# Antibody recognition of the co-chaperonin GroES

The target is the co-chaperonin GroES from Streptococcus anginosus.

Target sequence: MLKPLGDRVVLKVEEKEQKVGGFVIAGAGQDATKTAKVVAAGDGIRTLNGELVAPSVKAGDTVLVESHAGIEVKDGEEKYLVVNEANILAIVE

Starting antibody Fv, numbered sequentially along each chain: VH: EVQLVESGGGLVQPGGSLRLSCAASGFTYSSLSIHWVRQAPGKGLEWVASINTVIDKTYYADSVKGRFTISADTSKNTAYLQMNSLRAEDTAVYYCARRKRSEGLAYWGQGTLVTVSS VL: DIQMTQSPSSLSASVGDRVTITCRASQSIHNFLAWYQQKPGKAPKLLIYSASSLASGVPSRFSGSRSGTDFTLTISSLQPEDFATYYCQQDDSYPYTFGQGTKVEIK

The two are predicted to dock like this:
């Protein structure tokens, strides 16, 4: 189990399935962006005053990231993406 | 007040079609992510389809792929489930539901009954 | 697909009893497990999310826990209004899947 440090976030990239006009589109995951579920988020970054500022995302969130963002990491048979909070474009609700 | 209201259920013959609507109100977010969950009479819950309008992605249970199409009109804050080639096993109460961020499906409509029978 | 095996399928208990319902995932779902309560004729109601977090407005007698791929819903002191069917659900991966349900009858 990866435990991210600072403002790092561990993501599980969602499996792709996209249907447009009644067809499943092959290669939809080659879009400029992808979605992922937050598995874990770091505790945050301390300010100069010593206050801990947690990332804006939390475990369970679905987030939008650029397709090439972050570092791919394998843990057993599972693949994860480790990003900094700044690489997360939006929370998808 | 957060509210989801399903409509469009009814009786239809096998092979027929219906379109369900899920009207959402009271939400402050611009995106509309909606999940359809069905429950056959006397049976458990089954996830059917989901839509994420931010990235235009849809997801389907294997039992409905190729027959059902989920869509949304964000300007009307409404999601739709187009159900084609209906079968008797599609008979169920259909619920629309929405996540409260990381909390799973916190918001549910009242359900609409679809009966597929000769 | 991730199968969620829920047990027992039904149980009877008295008011005040401690009730435990279990759900086992066929593979890792991390903490992405929710518990729902459903009363006859009503939509499901979210009780627990992320395996152990209590949803807003849910009484503190409800709690959830995880051990690996085994998840537990506990009602510490059963009340008459807890008569319902309970479902676990994973939202780790599509297709999302529910357990078969546990009917709780109060005797």
């Amino acid at each position: 189990m990866l435990k991210p440090l600072g403002d790092r976030v561990v993501l599980k990239v969602e499996e792709k399935e996209q249907k447009v006009g009644g067809f499943v589109i092959a290669g939809a995951g080659q879009d400029a962006t992808k979605t992922a579920k937050v598995v874990a988020a770091g505790d945050g970054i301390r300010t100069l005053n010593g206050e801990l500022v947690a990332p804006s995302v939390k475990a369970g969130d679905t987030v939008l990231v650029e397709s090439h963002a972050g570092i791919e990491v394998k843990d057993g048979e599972e693949k994860y993406l480790v990003v900094n909070e700044a690489n997360i474009l939006a929370i998808v609700e | 007040e957060v509210q989801l209201v399903e409509s469009g259920g009814g009786l239809v013959q096998p092979g027929g079609s219906l379109r369900l609507s899920c009207a959402a109100s009271g939400f402050t977010y611009s995106s509309l992510s909606i999940h359809w969950v069905r429950q056959a009479p006397g049976k458990g819950l089954e996830w059917v389809a989901s839509i994420n309008t931010v990235i235009d992605k849809t997801y389907y249970a294997d039992s409905v792929k190729g027959r059902f199409t989920i869509s949304a009109d964000t300007s009307k804050n409404t999601a739709y489930l187009q159900m084609n080639s209906l079968r008797a096993e599609d008979t169920a109460v259909y619920y629309c539901a929405r996540r409260k961020r990381s909390e799973g499906l916190a918001y549910w409509g009242q359900g609409t009954l679809v009966t597929v029978s000769s | 697909d991730i199968q969620m095996t829920q047990s027992p399928s039904s149980l009877s208990a008295s008011v005040g009893d401690r009730v435990t319902i279990t759900c086992r995932a066929s593979q890792s779902i991390h903490n992405f497990l929710a518990w729902y309560q459903q009363k006859p004729g009503k939509a499901p109601k979210l009780l627990i999310y992320s395996a152990s977090s209590l949803a807003s407005g849910v009484p503190s007698r409800f709690s959830g826990s995880r051990s690996g791929t085994d998840f537990t819903l506990t009602i510490s002191s059963l009340q008459p209004e807890d008569f319902a069917t309970y479902y676990c659900q994973q939202d780790d991966s599509y297709p999302y899947t529910f357990g078969q349900g546990t009917k709780v009858e109060i005797k």

All structures and binding outcomes described here are computed, and none comes from an experiment.

## Step 1. L:D92E

With L:D92E in CDR-L3, predicted affinity decreases relative to the starting design. (H: and L: mark the antibody's heavy and light chains; unprefixed residues belong to the target.) L:D92 lies against K12, forming a salt bridge and a backbone hydrogen bond with it. Glutamate keeps the charge but reaches farther, which may suit this spacing poorly. The variant cannot be placed reliably on the target, so its contacts are unknown. The starting design is kept.

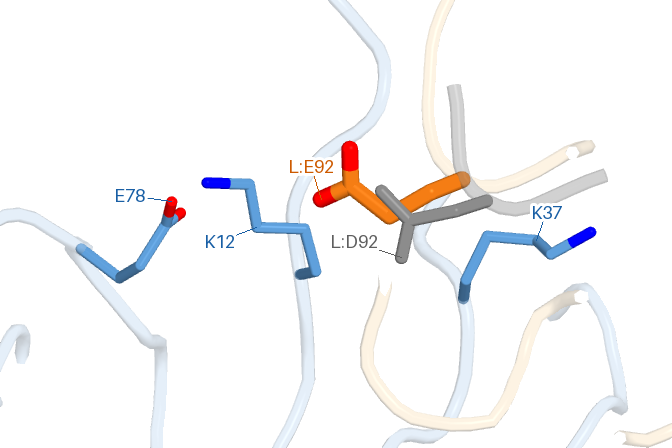
L:D92E near target K12, K37 and E78, with the old side chain in gray, the new one in orange and target residues in blue. Throughout, dashed lines are the polar contacts of just the one model drawn; some don't hold up in repeat predictions, and the text doesn't count them.

## Step 2. L:F32Y/L:S50A

The pair L:F32Y/L:S50A, in CDR-L1 and CDR-L2, ranks lower than the starting design and is dropped. L:F32 rests on K37, V39 and G60, whereas L:S50 only grazes A59. Tyrosine adds a hydroxyl that may be hard to accommodate there, and alanine removes one at the edge. No dependable bound structure emerges, and the two effects cannot be separated.

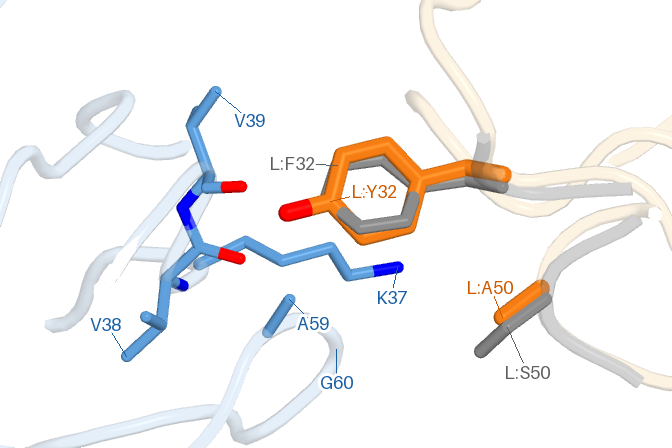
L:F32Y/L:S50A laid onto the earlier design's pose, near target K37, V39, A59 and G60.

## Step 3. H:R101F

Predicted binding is weaker with H:R101F in CDR-H3, so the starting design stands. The arginine forms a salt bridge with D61, hydrogen-bonds to the S56 backbone and lies along K58 and I91. Phenylalanine offers bulk but can make neither polar interaction. That is a plausible cause, although the variant's placement is too uncertain to confirm it.

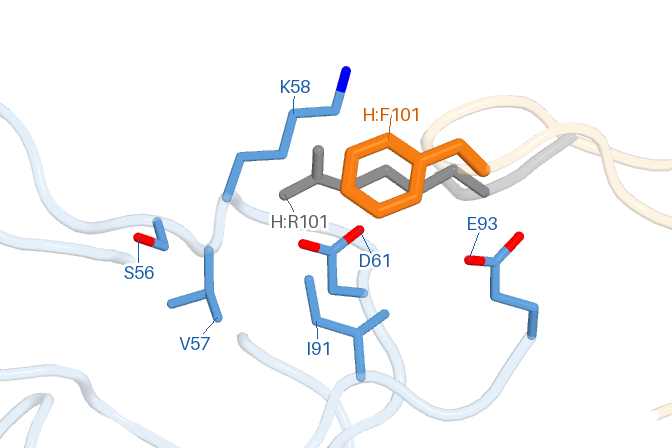
H:R101F laid onto the earlier design's pose, near target S56, K58, D61 and I91.

## Step 4. H:K57W

H:K57W, in CDR-H2, is computed to be favorable and gives the best design so far. The lysine merely brushes E17, while the tryptophan settles against K16, D31 and K34. Its broad ring probably suits the aliphatic stems of these charged side chains. Nearby, H:Y59 gains a hydrogen bond to the E15 backbone and contact with E17, and the H:Y60 backbone bonds to E17.

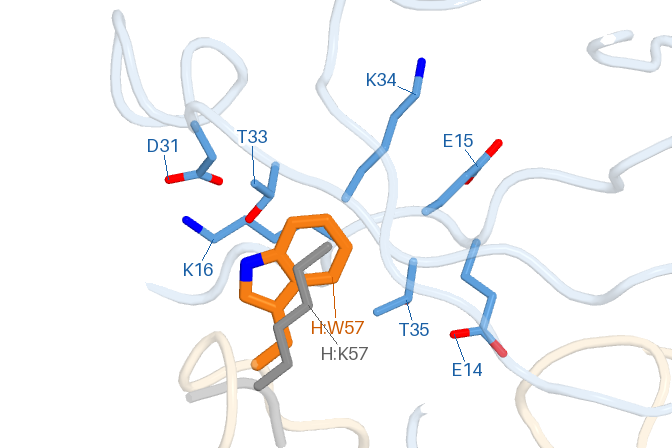
H:K57W among target E15, K16, D31, K34 and T35.

## Step 5. H:W57M

H:W57M, at the same position, ranks far lower than the best design so far. The ring that covers K16, D31 and K34 gives way to a slender, flexible chain, and the model no longer settles on a trustworthy complex. Hydrophobicity alone appears insufficient, and the size and flatness of tryptophan probably matter. H:W57 stays.

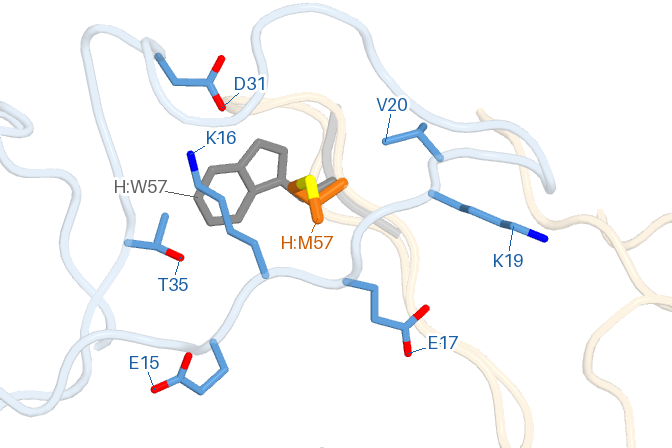
H:W57M near target E15, K16, E17, D31 and T35.

## Step 6. H:N52R

Predicted affinity increases with H:N52R in CDR-H2, and the substitution is carried forward. Asparagine makes only glancing contact with T35 and V92. Arginine forms a salt bridge with E14 and lies against T62, to which it also hydrogen-bonds, so length and positive charge seem to be rewarded. H:W57 trades D31 and K34 for E14 and T35, and H:V54 loses contact with L64.

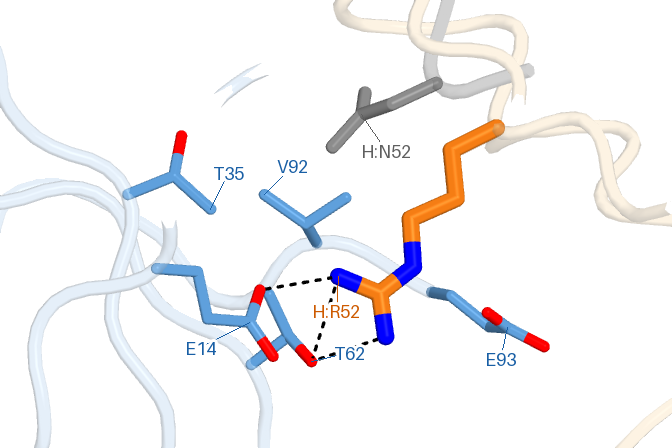
H:N52R near target E14, T35, T62 and V92.

## Step 7. L:S28R/L:Y94F

L:S28R/L:Y94F, in CDR-L1 and CDR-L3, ranks higher and becomes the best design so far. L:S28 has no lasting contact with the target. The arginine reaches D75, making a salt bridge and a hydrogen bond to its backbone, and also leans on E78 and bonds to Y80. Neither residue at L:94 engages the target steadily at this stage, and H:R52 stops resting against T62. Positive charge suits the acidic patch, but the gain belongs to the pair, since neither substitution is tested alone.

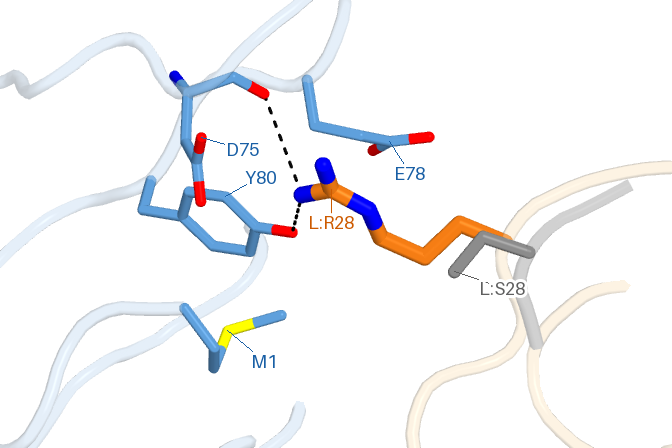
L:S28R near target M1, D75, E78 and Y80.

## Step 8. H:R101N

H:R101N in CDR-H3 is computed to be unfavorable and is not kept. Despite the like charge of nearby K58, the arginine pairs with D61 and hydrogen-bonds to the S56 backbone, while its own backbone bonds to E93. Asparagine holds no consistent contact, and a new hydrogen bond from H:S102 to D61 does not compensate. Together with step 3, this suggests that the site needs both reach and positive charge.

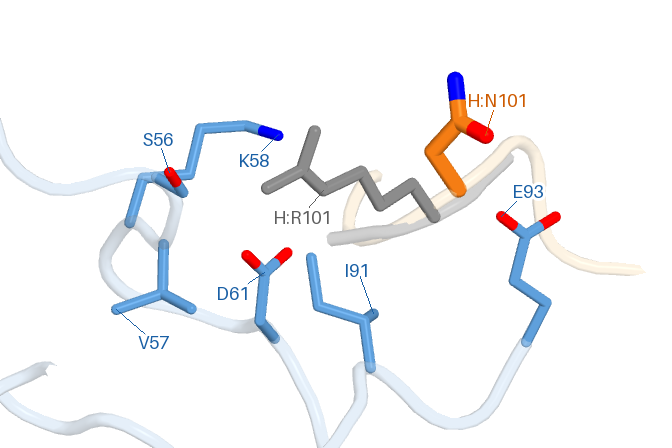
H:R101N near target S56, K58, D61 and E93.

## Step 9. H:D56L/L:F32P/L:D92E

With H:D56L/L:F32P/L:D92E, spanning CDR-H2, CDR-L1 and CDR-L3, predicted binding is much weaker, and all three are discarded. Proline gives up the phenylalanine's contacts with K37, V39, A59 and G60. H:L56 loses the aspartate's faint touch on K16, and L:E92 keeps the salt bridge to K12 without the backbone hydrogen bond. The antibody shifts on the target, rearranging heavy-chain contacts. Losing the aromatic ring is a likely contributor, but its share is unknown.

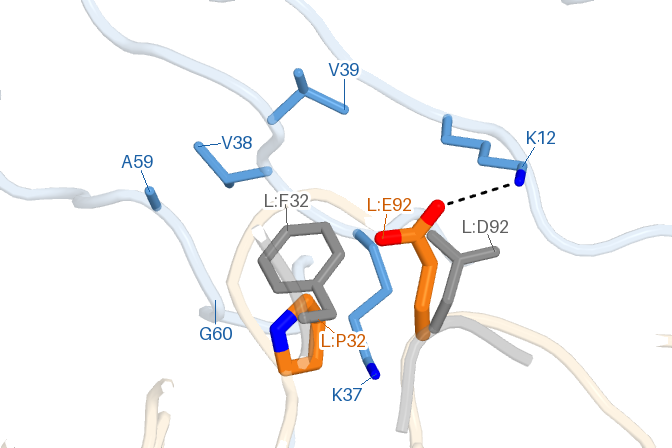
L:F32P and L:D92E near target K12, K37, V39, A59 and G60.

## Step 10. H:R99K

H:R99K in CDR-H3 leaves predicted affinity about the same. Lysine, like arginine, puts a positive charge close to K37, so any repulsion presumably persists. H:V54 loses its contact with V92 at no evident cost. The best design so far retains H:R99.

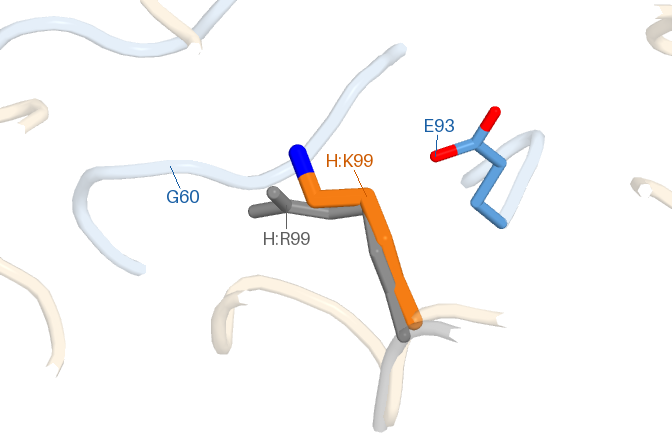
H:R99K with target G60 and E93.

## Step 11. H:Y29G/L:F32Y

The combination H:Y29G/L:F32Y, in CDR-H1 and CDR-L1, ranks far lower and is rejected. H:Y29 only skims E93, but glycine could loosen its loop. L:F32 covers K37, V39, A59 and G60, and this is another unfavorable variant carrying tyrosine there. The hydroxyl is therefore suspect, though it is never tested alone and this variant yields no reliable structure to inspect.

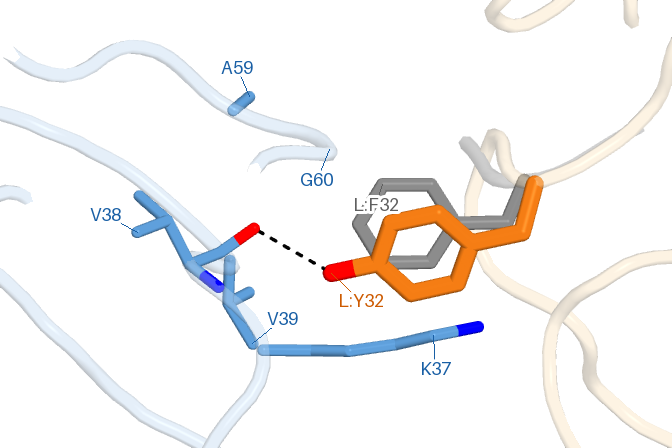
L:F32Y near target K37, V39, A59 and G60.

## Step 12. H:W57E/H:R101N

Predicted affinity decreases with H:W57E/H:R101N, in CDR-H2 and CDR-H3, and neither is adopted. Glutamate forms a salt bridge with K16 but abandons the tryptophan's contacts with E14, E15 and T35. Asparagine loses the links to S56 and D61 and scarcely reaches E93. The L:D92 backbone bond to K12 also disappears. Because H:R101N is unfavorable by itself, the glutamate's own effect remains unclear.

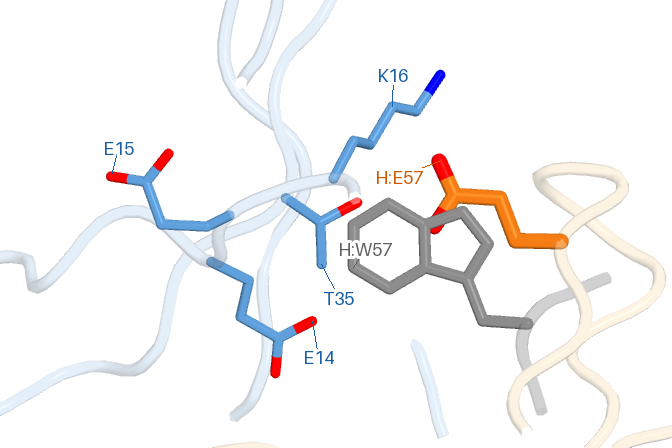
H:W57E near target E14, E15, K16 and T35.

## Step 13. L:H30N

L:H30N in CDR-L1 ranks lower, so the histidine stays. Its ring fits against M1, V39 and Y80 and hydrogen-bonds to Y80. Asparagine is also polar but only brushes these residues, suggesting that the ring's shape matters. Elsewhere, L:D91 gains a salt bridge with K37, while H:V54 leaves V92 and L:D92 loses its backbone bond to K12.

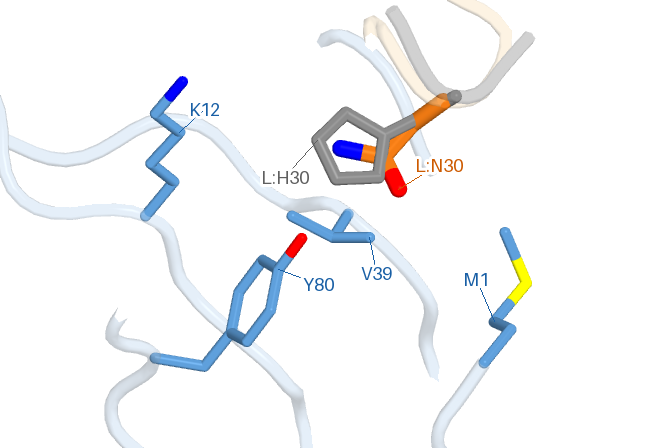
L:H30N near target M1, K12, V39 and Y80.

## Step 14. H:R52F/H:R101G/L:R28V

H:R52F/H:R101G/L:R28V, across CDR-H2, CDR-H3 and CDR-L1, is computed to be strongly unfavorable, and the arginines are retained. The salt bridges to E14, D61 and D75 all vanish. H:F52 lies against T35 and V92 instead, while H:G101 and L:V28 hardly reach the target. The antibody shifts, and a new backbone hydrogen bond between H:S33 and E93 does not rescue it. The arginines appear important collectively, but this step cannot rank them.

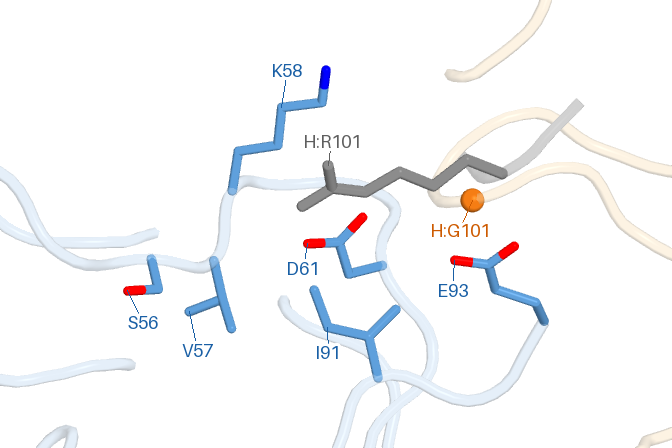
H:R101G near target S56, K58, D61 and I91.

## Step 15. H:R99H

Predicted binding is stronger with H:R99H in CDR-H3, which joins the best design so far. Arginine sits near the like charge of K37, whereas the mostly neutral histidine just grazes E93. Since lysine makes no difference here, relief of repulsion is a reasonable explanation. CDR-H2 also adjusts: H:V54 meets L64, H:I55 meets K34, and H:W57 exchanges E14 for D31. The L:D92 backbone bond to K12 is lost.

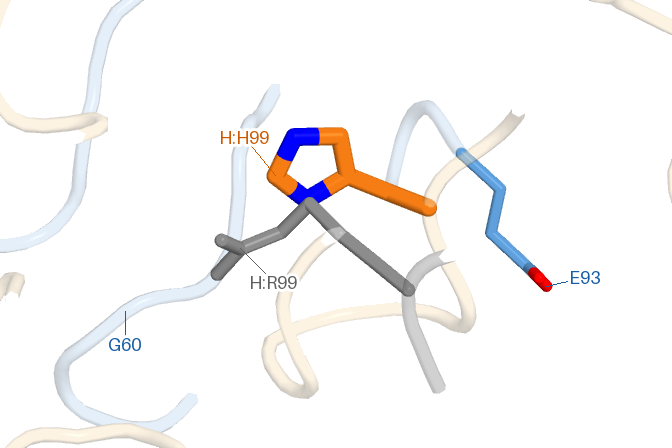
H:R99H with target G60 and E93.

## Step 16. H:R52F

On its own, H:R52F in CDR-H2 ranks far lower, and H:R52 stays. The salt bridge with E14 is replaced by nonpolar contact with V92. H:V54 comes away from L64 and V92, and H:I55 from K34, although L:S93 gains a hydrogen bond to K12. As asparagine is also inferior here, the arginine's pairing with E14 probably helps to seat the whole loop.

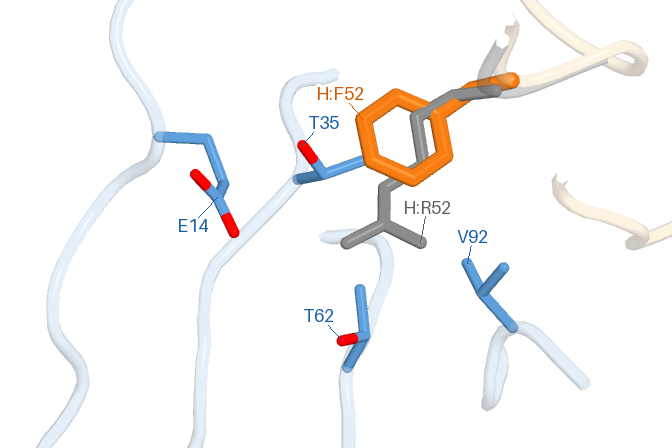
H:R52F near target E14, T35, T62 and V92.

## Step 17. H:Y29F/H:L32K/L:D92L

With H:Y29F/H:L32K/L:D92L, in CDR-H1 and CDR-L3, predicted affinity increases, and all three are carried forward. H:F29 gives up the tyrosine's contact with E93, while H:K32 reaches this acidic residue, which the leucine did not. L:L92 still lies against K12 but cannot form the salt bridge. L:D91 loses its salt bridge with K37, which now hydrogen-bonds to L:Y96 and lies near the like charge of H:R52, and L:H30 gains contact with M1.

No single substitution can be credited. Alongside step 1, however, the result suggests that fit against K12 matters more at L:92 than negative charge does.

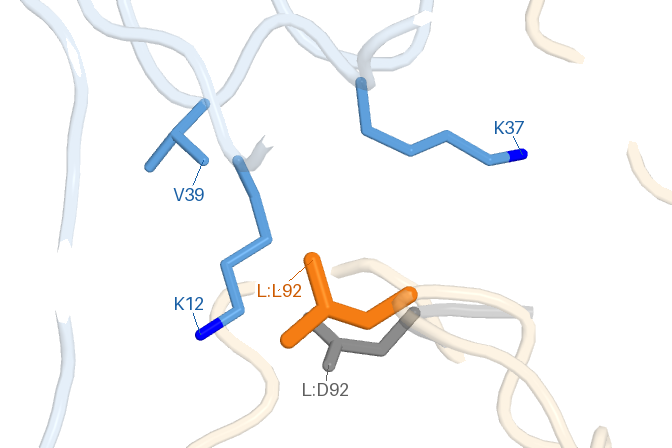
L:D92L near target K12, K37 and V39.

## Step 18. H:S102Y/L:Q27Y

H:S102Y/L:Q27Y, in CDR-H3 and CDR-L1, ranks about level with the best design so far and is not adopted. H:Y102 extends the serine's contact with G60 to K58 and D61. L:Y27 touches and hydrogen-bonds to E78, where glutamine has no steady partner, and H:R101 no longer has K58's charge close by. These apparent gains do not explain the unchanged outcome.

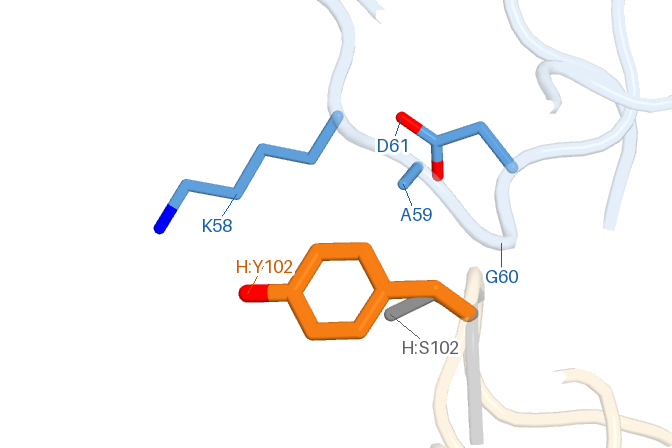
H:S102Y near target K58, A59, G60 and D61.

## What the target asks of a binder

The best design overall comes from step 17 and ranks far higher than the start, with a confidently modelled interface. It carries H:Y29F/H:L32K/H:N52R/H:K57W/H:R99H and L:S28R/L:D92L/L:Y94F.

Final sequences: VH: EVQLVESGGGLVQPGGSLRLSCAASGFTFSSKSIHWVRQAPGKGLEWVASIRTVIDWTYYADSVKGRFTISADTSKNTAYLQMNSLRAEDTAVYYCARHKRSEGLAYWGQGTLVTVSS VL: DIQMTQSPSSLSASVGDRVTITCRASQRIHNFLAWYQQKPGKAPKLLIYSASSLASGVPSRFSGSRSGTDFTLTISSLQPEDFATYYCQQDLSFPYTFGQGTKVEIK

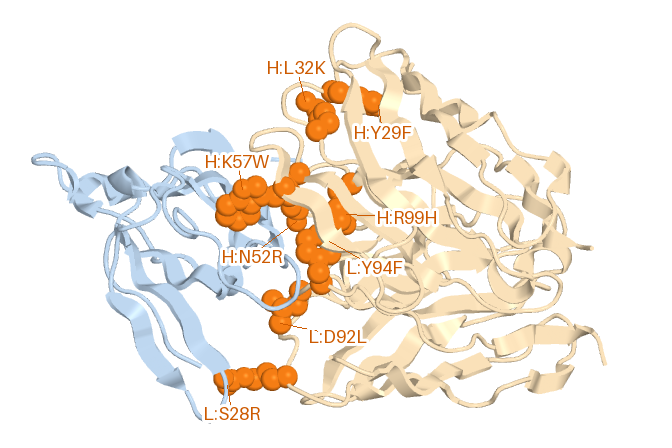
The final complex, with the target in pale blue, the antibody in pale orange and side chains that differ from the start as orange spheres.

The predictions favor long, positive side chains facing the target's acidic residues. H:R52 pairs with E14, and H:R101 with D61 while also bonding to the S56 backbone. Both are supported by single substitutions. L:R28 pairs with D75 and H:K32 touches E93, though these are tested only in combinations. In the final model, H:R98 and the framework residue H:K65 add salt bridges to E93 and E17.

Rings are favored on the neighboring surfaces: tryptophan at H:57 against K16, D31 and K34, histidine at L:30 against M1, V39 and Y80, and, on less direct evidence, phenylalanine at L:32 against K37, V39 and G60. Nonpolar contacts from H:V54 to L64 and V92, H:I55 to K34 and T35, L:L92 to K12, and L:F94 to E14 fill out the interface.

The predictions argue against replacing the key arginines with neutral residues, exchanging these rings for smaller side chains, or placing a positive charge at H:99 beside K37. Even conservative changes call for caution, as glutamate at L:92 and both variants with tyrosine at L:32 rank lower. Extra contacts from tyrosines at H:102 and L:27 together bring no predicted benefit.